# Editing a minibinder against a Croceicoccus epoxide hydrolase family protein

A phenylalanine sits in a loop near the end of the target chain, offering its aromatic ring to a binder. The target is a limonene-1,2-epoxide hydrolase family protein from Croceicoccus, possibly a single domain of it, and the binder is a helical miniprotein of 94 residues.

Target sequence: MTEPEAESIVRAFISAWNAKDRDAIGRAFHPDIRCTGANYPTAEGREAAITLCDPFLVADAIDWQILNCAVRGTTVFTERVDRFFYTGKPELVVEACGVFDLDESGLIRRWHDYFDTTDIRDTFGED

Starting binder: SSGLTEEERERAEERPRSLAFVPFIRKHLGKALEAAEKALREGDERLLARVREAADFLLFALKAIKQAAKDDPEIRRKLQALIEEVRALLRRVR

Co-folded model of the target and the binder:
Amino acid sequence: MTEPEAESIVRAFISAWNAKDRDAIGRAFHPDIRCTGANYPTAEGREAAITLCDPFLVADAIDWQILNCAVRGTTVFTERVDRFFYTGKPELVVEACGVFDLDESGLIRRWHDYFDTTDIRDTFGED
Amino acid sequence: SSGLTEEERERAEERPRSLAFVPFIRKHLGKALEAAEKALREGDERLLARVREAADFLLFALKAIKQAAKDDPEIRRKLQALIEEVRALLRRVR
């Protein structure tokens, strides 16, 4: 797999999030994917990984913007601004750096996002 | 896209997520509770901070899914019970 192909796969994955296409997101995962956000826990396996995504996928609209992308072999680094929109609530804005390790077939074997969790914690209030 | 109605889209998204979501949360809440007991017993402030972060995420995730599960009273009751368990954990570690 070439570096342009690896970049294209990750950009298509981000587009699937913007479309809220849960099936496309899940199909991008390797069966043994490890998915970690800044907050624990790590999801291991395709079913756990897509389940970890569900709390975010319930947003009314999603707009993840790639600011910069770098590729080394089959590892893709993205700098993003991830926006989540909710009817009747302020938008959630998360500045993230995400690392994607692809296997030779282009499935995501590891996805690790790094971001501050403060605004996520406050999205639905404390009570 | 077929032009699904809002209700059809919501129903399609809700059921598969609900079937996997509760066991996922129970597993990770159990691990967080074990970590909390260890951290409190040993005075491990870094582990306590990690437990608080995990619990905050679990609470966010539960609230998000419960809000999406408006037409399923059984799932909403299960999610609410888990919310109360996470709140109890947070009271122990804050």
């Amino acid at each position: 797999m070439t570096e342009p192909e690896a970049e294209s796969i990750v950009r298509a994955f981000i587009s699937a999030w913007n479309a809220k296409d849960r099936d496309a997101i899940g199909r991008a995962f390797h069966p043994d994917i490890r998915c970690t956000g800044a907050n624990y826990p790590t999801a291991e396996g395709r079913e756990a990984a897509i389940t970890l995504c569900d709390p975010f996928l319930v947003a009314d609209a999603i707009d993840w913007q790639i600011l910069n992308c770098a590729v080394r072999g089959t590892t893709v680094f993205t700098e993003r601004v991830d926006r989540f929109f909710y009817t009747g609530k302020p938008e959630l804005v998360v500045e993230a750096c995400g690392v994607f390790d692809l296997d030779e077939s282009g499935l995501i074997r590891r996805w690790h996002d790094y971001f501050d969790t403060t605004d996520i914690r406050d999205t639905f209030g404390e009570d | 896209s077929s032009g699904l109605t809002e209700e059809e889209r919501e129903r399609a998204e809700e059921r598969p997520r609900s079937l996997a979501f509760v066991p996922f949360i129970r597993k990770h809440l159990g691990k967080a509770l074990e970590a909390a007991e260890k951290a409190l017993r040993e005075g491990d402030e870094r582990l306590l901070a990690r437990v608080r972060e995990a619990a905050d995420f679990l609470l966010f995730a539960l609230k998000a899914i419960k809000q999406a599960a408006k037409d399923d009273p059984e799932i909403r009751r299960k999610l609410q019970a888990l919310i109360e368990e996470v709140r109890a954990l947070l009271r122990r570690v804050r």

That phenylalanine is the target's Phe124, part of a site that also includes Pro55, Phe56 and a loop around Pro41. The binder meets the site mainly with helix 3, flanked by Phe21 and Phe24 from helix 2. All structures and changes in binding here come from computation, not experiment. A script chooses the edits, making each set on the current lead, which at first is the starting binder.

1. With p.Ala61Thr and p.Lys63Met, both in helix 3, predicted binding is much weaker. In the current lead, Ala61 rests against the target's Pro55, while Lys63 lies along its Phe124 and hydrogen-bonds to the Gly125 backbone. The variant cannot be placed reliably. Threonine may crowd the proline, and methionine lacks lysine's hydrogen-bonding tip, but either explanation is an inference.

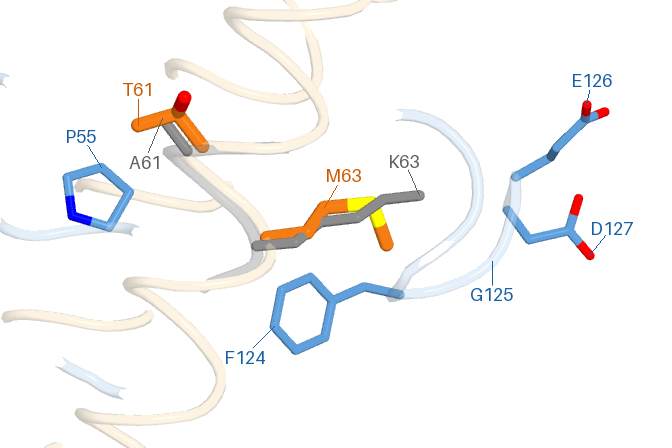
The edits p.Lys63Met and p.Ala61Thr are laid onto the earlier pose near target Pro55, Phe124 and Gly125, with old side chains gray, new ones orange and target residues blue. The close-ups each come from a single predicted structure, whose polar contacts are dashed; a bond that most other predictions lack is treated as absent in the text.

2. At the same positions, p.Ala61Trp and p.Lys63Phe come out behind in the prediction. Trp61 keeps the target's Pro55 and adds a backbone hydrogen bond to Thr51. Phe63 spreads over the target's Phe124 to Glu126 but loses the Gly125 hydrogen bond. Although the binder's Arg76 gains a salt bridge, its Arg17, Phe21 and Phe24 all give up contacts, suggesting that the larger rings disturb the fit elsewhere.

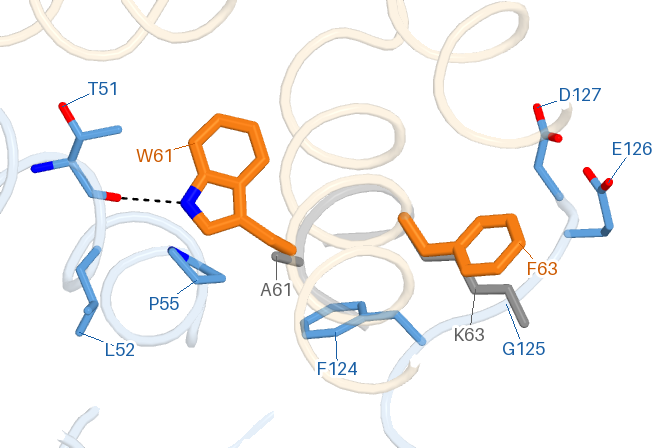
The edits p.Lys63Phe and p.Ala61Trp are shown with target Thr51, Pro55 and Phe124 to Asp127.

3. The pair p.Ala54Leu and p.Lys63Gln is computed to be strongly unfavorable. Leu54 reaches the target's Pro41, which alanine did not steadily touch, and Gln63 preserves lysine's contacts. However, the binder's Phe24, Phe57 and Phe60 lose the target's Leu52, Pro41 and Pro55, respectively. Looser aromatic packing, or the missing positive charge, could account for the drop.

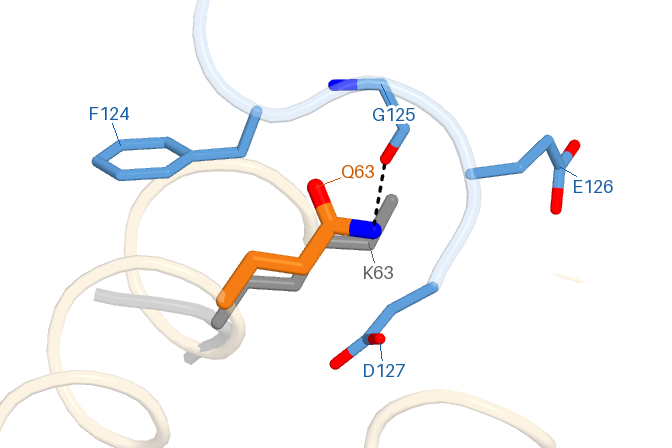
The edit p.Lys63Gln is shown beside target Phe124 to Asp127.

4. Combining p.Phe60Gly and p.Ile65Val gives far weaker predicted binding, with no dependable pose. Phe60 had nestled among the target's Pro55, Phe56, Ile120, Thr123 and Phe124, and Ile65 had touched its Asp54 and Pro55. Glycine would leave that largely hydrophobic patch uncovered and may loosen helix 3, making it the likelier cause.

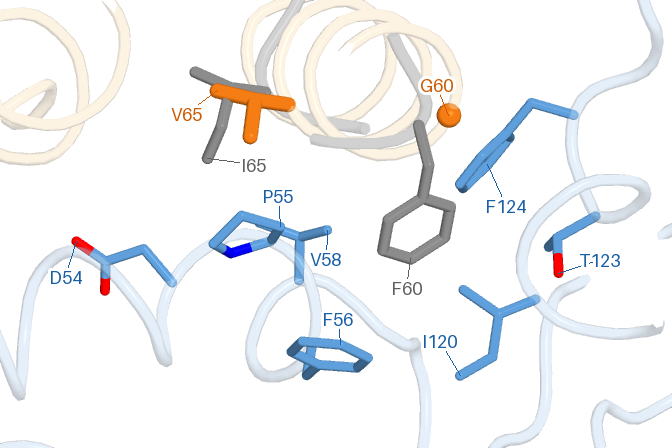
The edits p.Phe60Gly and p.Ile65Val are laid onto the earlier pose near target Pro55, Phe56, Ile120 and Phe124.

5. After p.Pro23Gly in helix 2 and p.Leu59Ile in helix 3, predicted binding is essentially unchanged. Neither position holds a steady target contact before or after. The binder's Phe57 slips off the target's Pro41, and Phe60 off Pro55, so these particular losses need not be costly. The current lead stays.

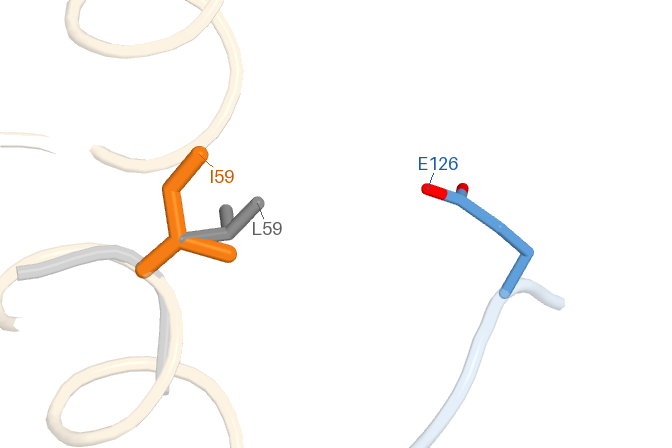
The edit p.Leu59Ile is shown with target Glu126.

6. With p.Glu53Asp and p.Leu58Met in helix 3, the binder is predicted to bind more tightly. Glu53 only grazed the target's Asn39, whereas the shorter aspartate settles against it, perhaps because its carboxylate better suits the distance to that polar side chain. Position 58 remains off the interface, though methionine could alter the binder's internal packing. The binder's Phe57 loses the target's Pro41. Both edits enter the current lead.

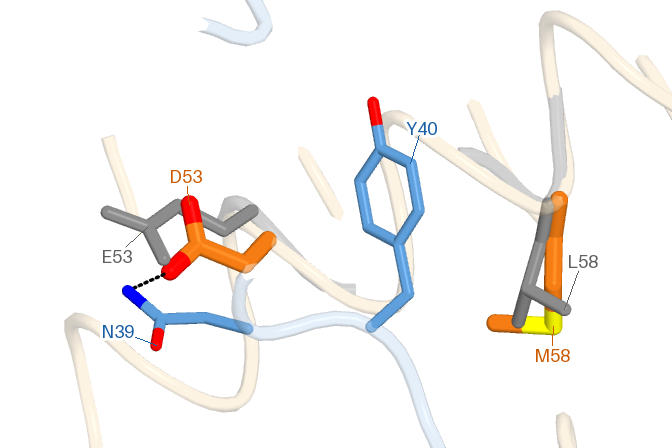
The edits p.Glu53Asp and p.Leu58Met are shown near target Asn39 and Tyr40.

7. The variant with p.Asp53Arg and p.Ala61Pro falls far behind in the prediction. Arginine only brushes the target's Asn39, while Pro61 keeps its Pro55 and adds Tyr40. The binder's Phe57 and Phe60 find extra partners, but Phe24 leaves the target's Ala48 and Thr51. Proline cannot donate a backbone hydrogen bond and may distort helix 3, although the charge reversal could also matter.

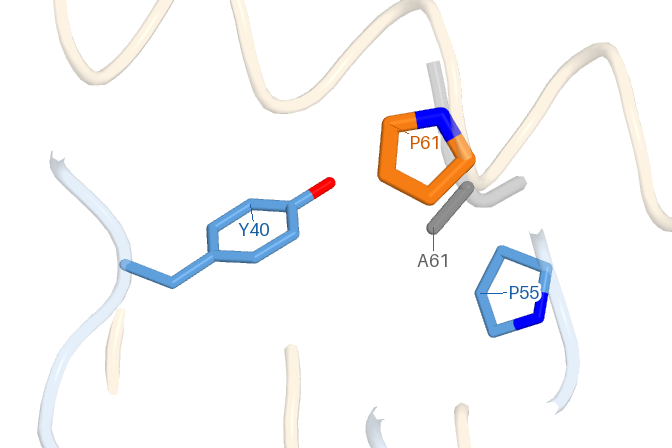
The edit p.Ala61Pro is shown with target Tyr40 and Pro55.

8. Together, p.Asp53Thr and p.Phe57Asn are computed to be very unfavorable, and the pose becomes uncertain. Asp53 had met the target's Asn39, and Phe57 had lain against its Tyr40, Leu52 and Phe56. A small polar asparagine is probably a poor substitute among those aromatic and aliphatic groups, though threonine's share of the loss is unknown.

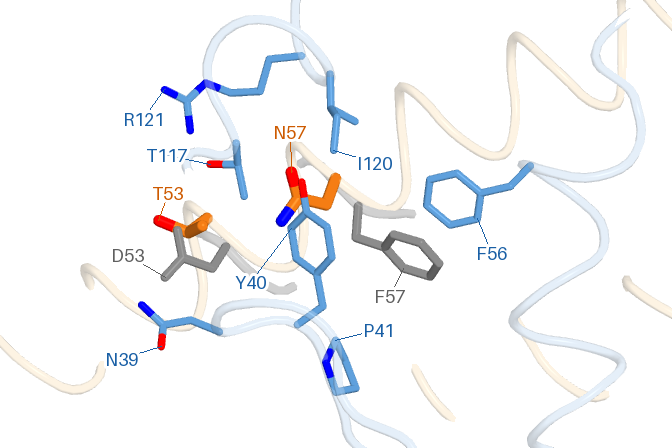
The edits p.Phe57Asn and p.Asp53Thr are laid onto the earlier pose near target Asn39, Tyr40 and Phe56.

9. Given p.His28Arg in helix 2 and p.Phe60Leu, the binder is predicted to bind much more weakly. Arg28 turns a glancing contact into a hydrogen bond with the target's Thr42 backbone, and the binder's Gln67 gains one to the target's Lys89. Leu60 retains the target's Ile120 and Phe124 but misses Pro55, Phe56 and Thr123, and the binder's Arg17 loses a salt bridge. Leucine seems too small to span this patch.

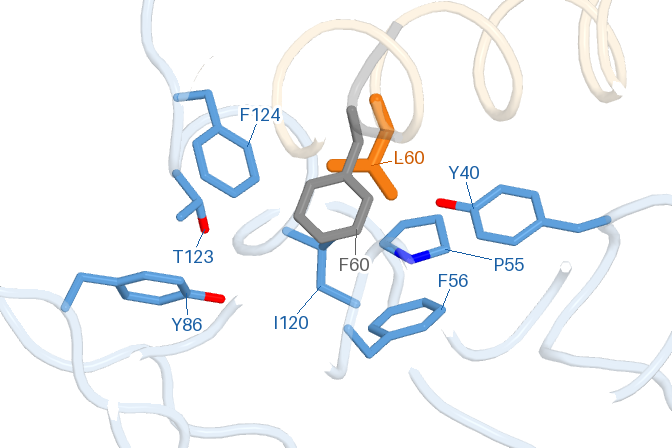
The edit p.Phe60Leu is shown among target Pro55, Phe56, Ile120, Thr123 and Phe124.

10. Predicted binding is stronger with p.Ala39Gly in helix 2 and p.Ile65Val. Position 39 has no steady target contact either way. Where isoleucine pressed on the target's Asp54 and Pro55, valine lightly touches Pro55 and Val58. These contacts do not explain the gain, but valine's acceptance here points further toward p.Phe60Gly as the problem in trial 4. Both edits are carried forward.

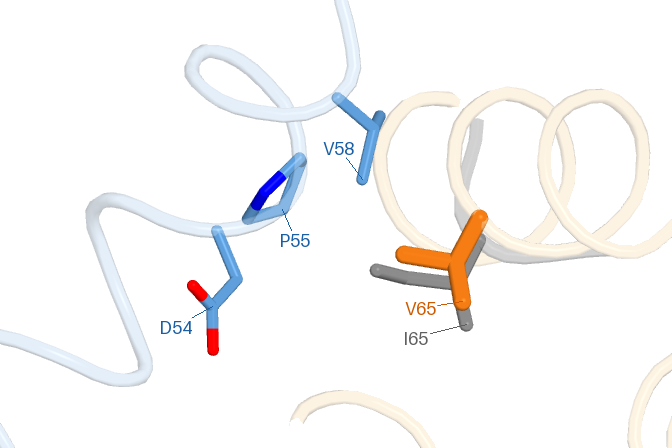
The edit p.Ile65Val is shown with target Asp54, Pro55 and Val58.

11. The edits p.Phe60Glu and p.Lys63Leu come out far behind in the prediction. The binder adopts a different pose, trading the hydrophobic patch and the Gly125 hydrogen bond for the target's Arg72, which Leu63 contacts and Glu60 skims. Burying a carboxylate where the phenyl ring sat would be costly, which may explain the move.

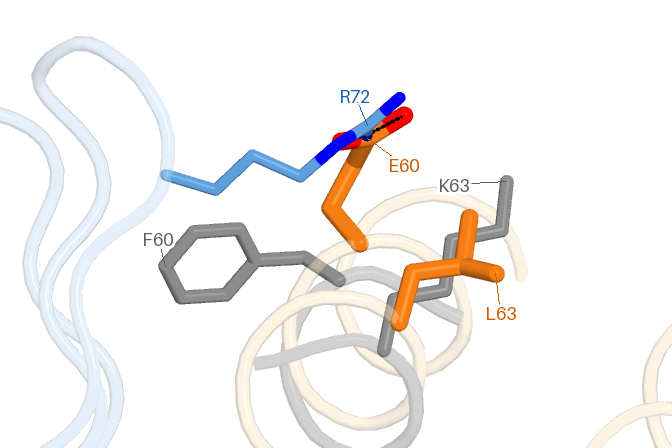
The edits p.Phe60Glu and p.Lys63Leu are shown near target Arg72, with the old binder laid onto the new pose.

12. With p.Ala54Gln and p.Gln67Arg, the design comes out ahead in the prediction. Gln54 keeps the contact with the target's Pro41 that alanine makes in the current lead and adds a hydrogen bond to the Asn39 backbone. Arg67 leaves the target's Phe124, preserves the Thr87 backbone hydrogen bond, leans on Tyr86 and forms a salt bridge with Asp60. The binder's Asp53 also gains a hydrogen bond to the target's Asn39, while Phe24 loses Ala48. New polar links on both flanks of the hydrophobic center plausibly explain the gain, and both edits are kept.

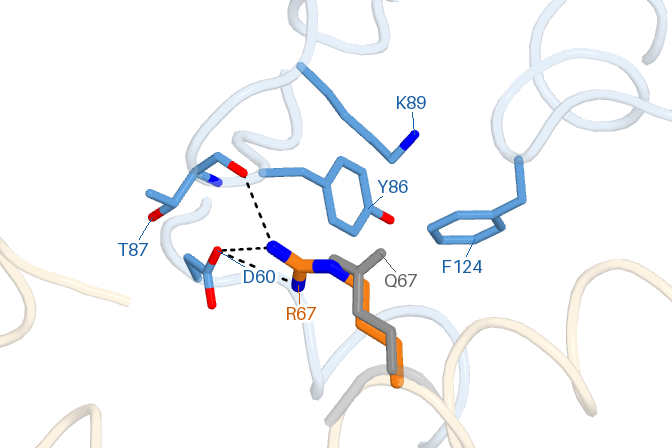
The edit p.Gln67Arg is shown with target Asp60, Tyr86, Thr87 and Phe124.

13. The pair p.Gln54Tyr and p.Leu59Asn makes predicted binding far weaker, leaving no trustworthy pose. Tyrosine may be too bulky to reproduce glutamine's hydrogen bond and fit at the target's Asn39 and Pro41. Leu59 had no steady target contact and tolerated isoleucine earlier, but polar asparagine could destabilize the binder's helix.

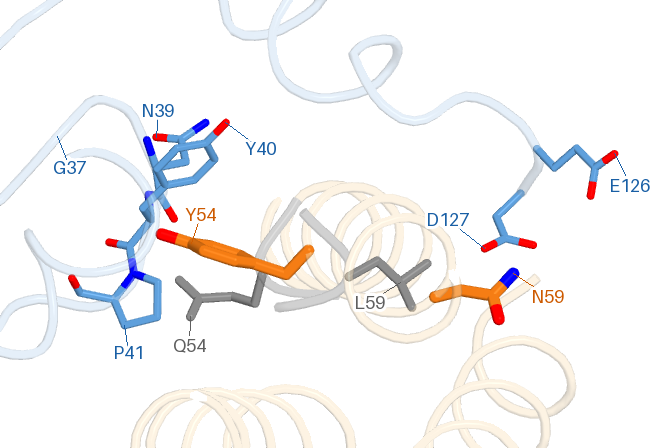
The edits p.Gln54Tyr and p.Leu59Asn are laid onto the earlier pose near target Asn39, Tyr40 and Pro41.

14. Introducing p.Ser18Arg, in a loop, and p.Lys63Asp is computed to be highly unfavorable, and the binder cannot be positioned with confidence. Ser18 made no steady target contact. Aspartate lacks lysine's reach along the target's Phe124 and its ability to donate a hydrogen bond to Gly125, and may be repelled by the nearby Glu126 and Asp127.

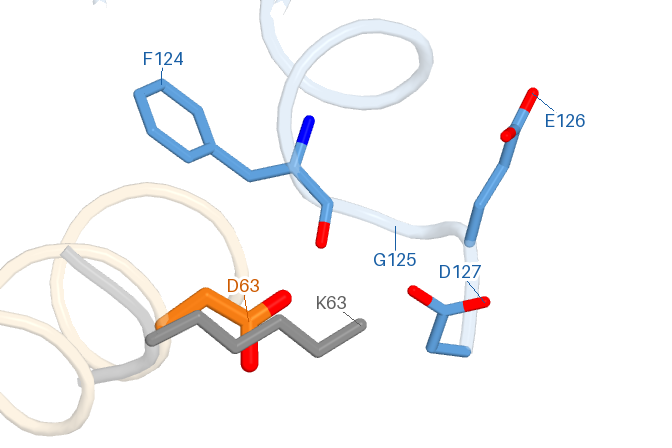
The edit p.Lys63Asp is shown beside target Phe124 to Asp127.

15. With p.Leu33Gln in helix 2 and p.Arg87Lys in helix 4, the binder is predicted to bind far more weakly. Position 87 loses its salt bridge to the target's Asp127, the pose shifts, and the binder's Arg67 parts from the target's Asp60 and Tyr86. Position 33 has no steady target contact, so any effect of glutamine probably acts through the binder's own fold.

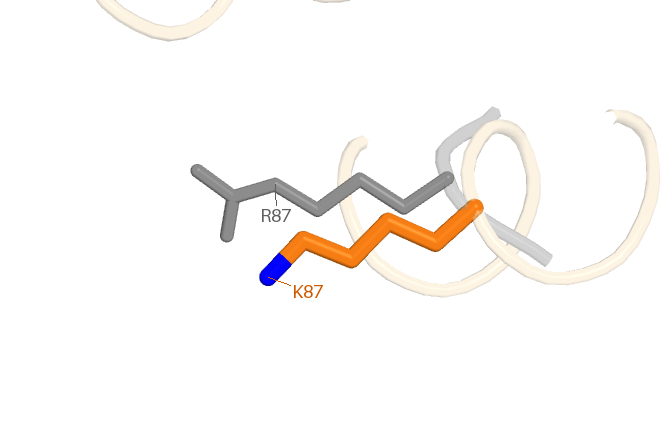
The edit p.Arg87Lys is shown with the old binder laid onto the new pose and no target residue close enough to draw.

16. Pairing p.Ser2Glu, in a loop, with p.Arg87Lys leaves predicted binding about level. Position 2 stays clear of the target, and Lys87 replaces the salt bridge with faint contact to the target's Glu126 and Asp127. The bridge therefore looks dispensable, which casts suspicion on p.Leu33Gln in trial 15. Neither edit is kept.

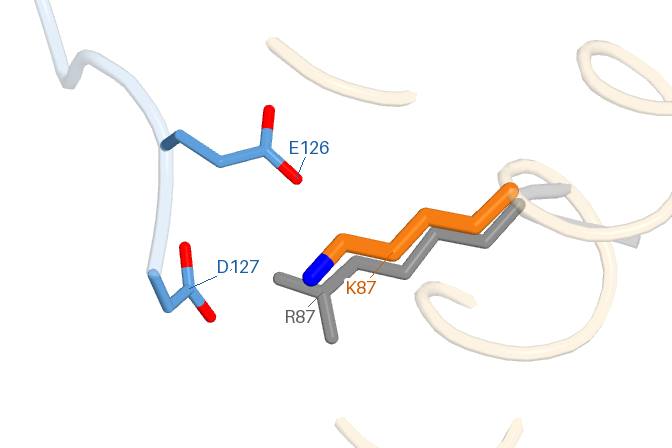
The edit p.Arg87Lys is shown with target Glu126 and Asp127.

The best design overall comes from trial 12 and carries p.Ala39Gly, p.Glu53Asp, p.Ala54Gln, p.Leu58Met, p.Ile65Val and p.Gln67Arg. Its interface is modelled with confidence, and its predicted binding is much stronger than the starting binder's.

Final binder: SSGLTEEERERAEERPRSLAFVPFIRKHLGKALEAAEKGLREGDERLLARVRDQADFMLFALKAVKRAAKDDPEIRRKLQALIEEVRALLRRVR

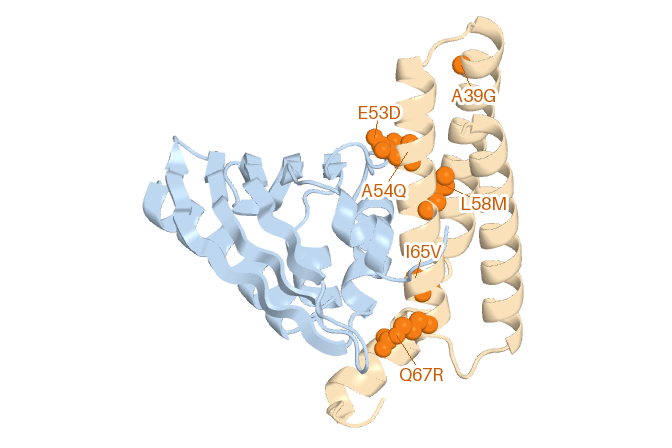
The whole final complex shows the target in pale blue, the binder in pale orange and side chains that differ from the start as orange spheres.

Because edits come in pairs, what this target wants is inferred from patterns. The predictions favor an aromatic center: binder Phe60 spanning the target's Pro55, Phe56, Ile120 and Phe124, Phe57 against its Tyr40 and Leu52, and Phe21 and Phe24 alongside. They favor compact side chains facing the target's Pro55, with alanine at binder positions 61 and 64 and valine at 65. Around that center, they favor matched polar groups: binder Asp53 and Gln54 at the target's Asn39, Lys63 at its Gly125 backbone, and Arg67 at its Asp60 and Thr87.

The predictions argue against shrinking or adding polarity to the binder's Phe57 and Phe60, replacing Ala61 or Lys63, and putting large hydrophobic groups at position 54. Polar substitutes for the binder's Leu33 and Leu59 are also best avoided, even though neither leucine steadily touches the target.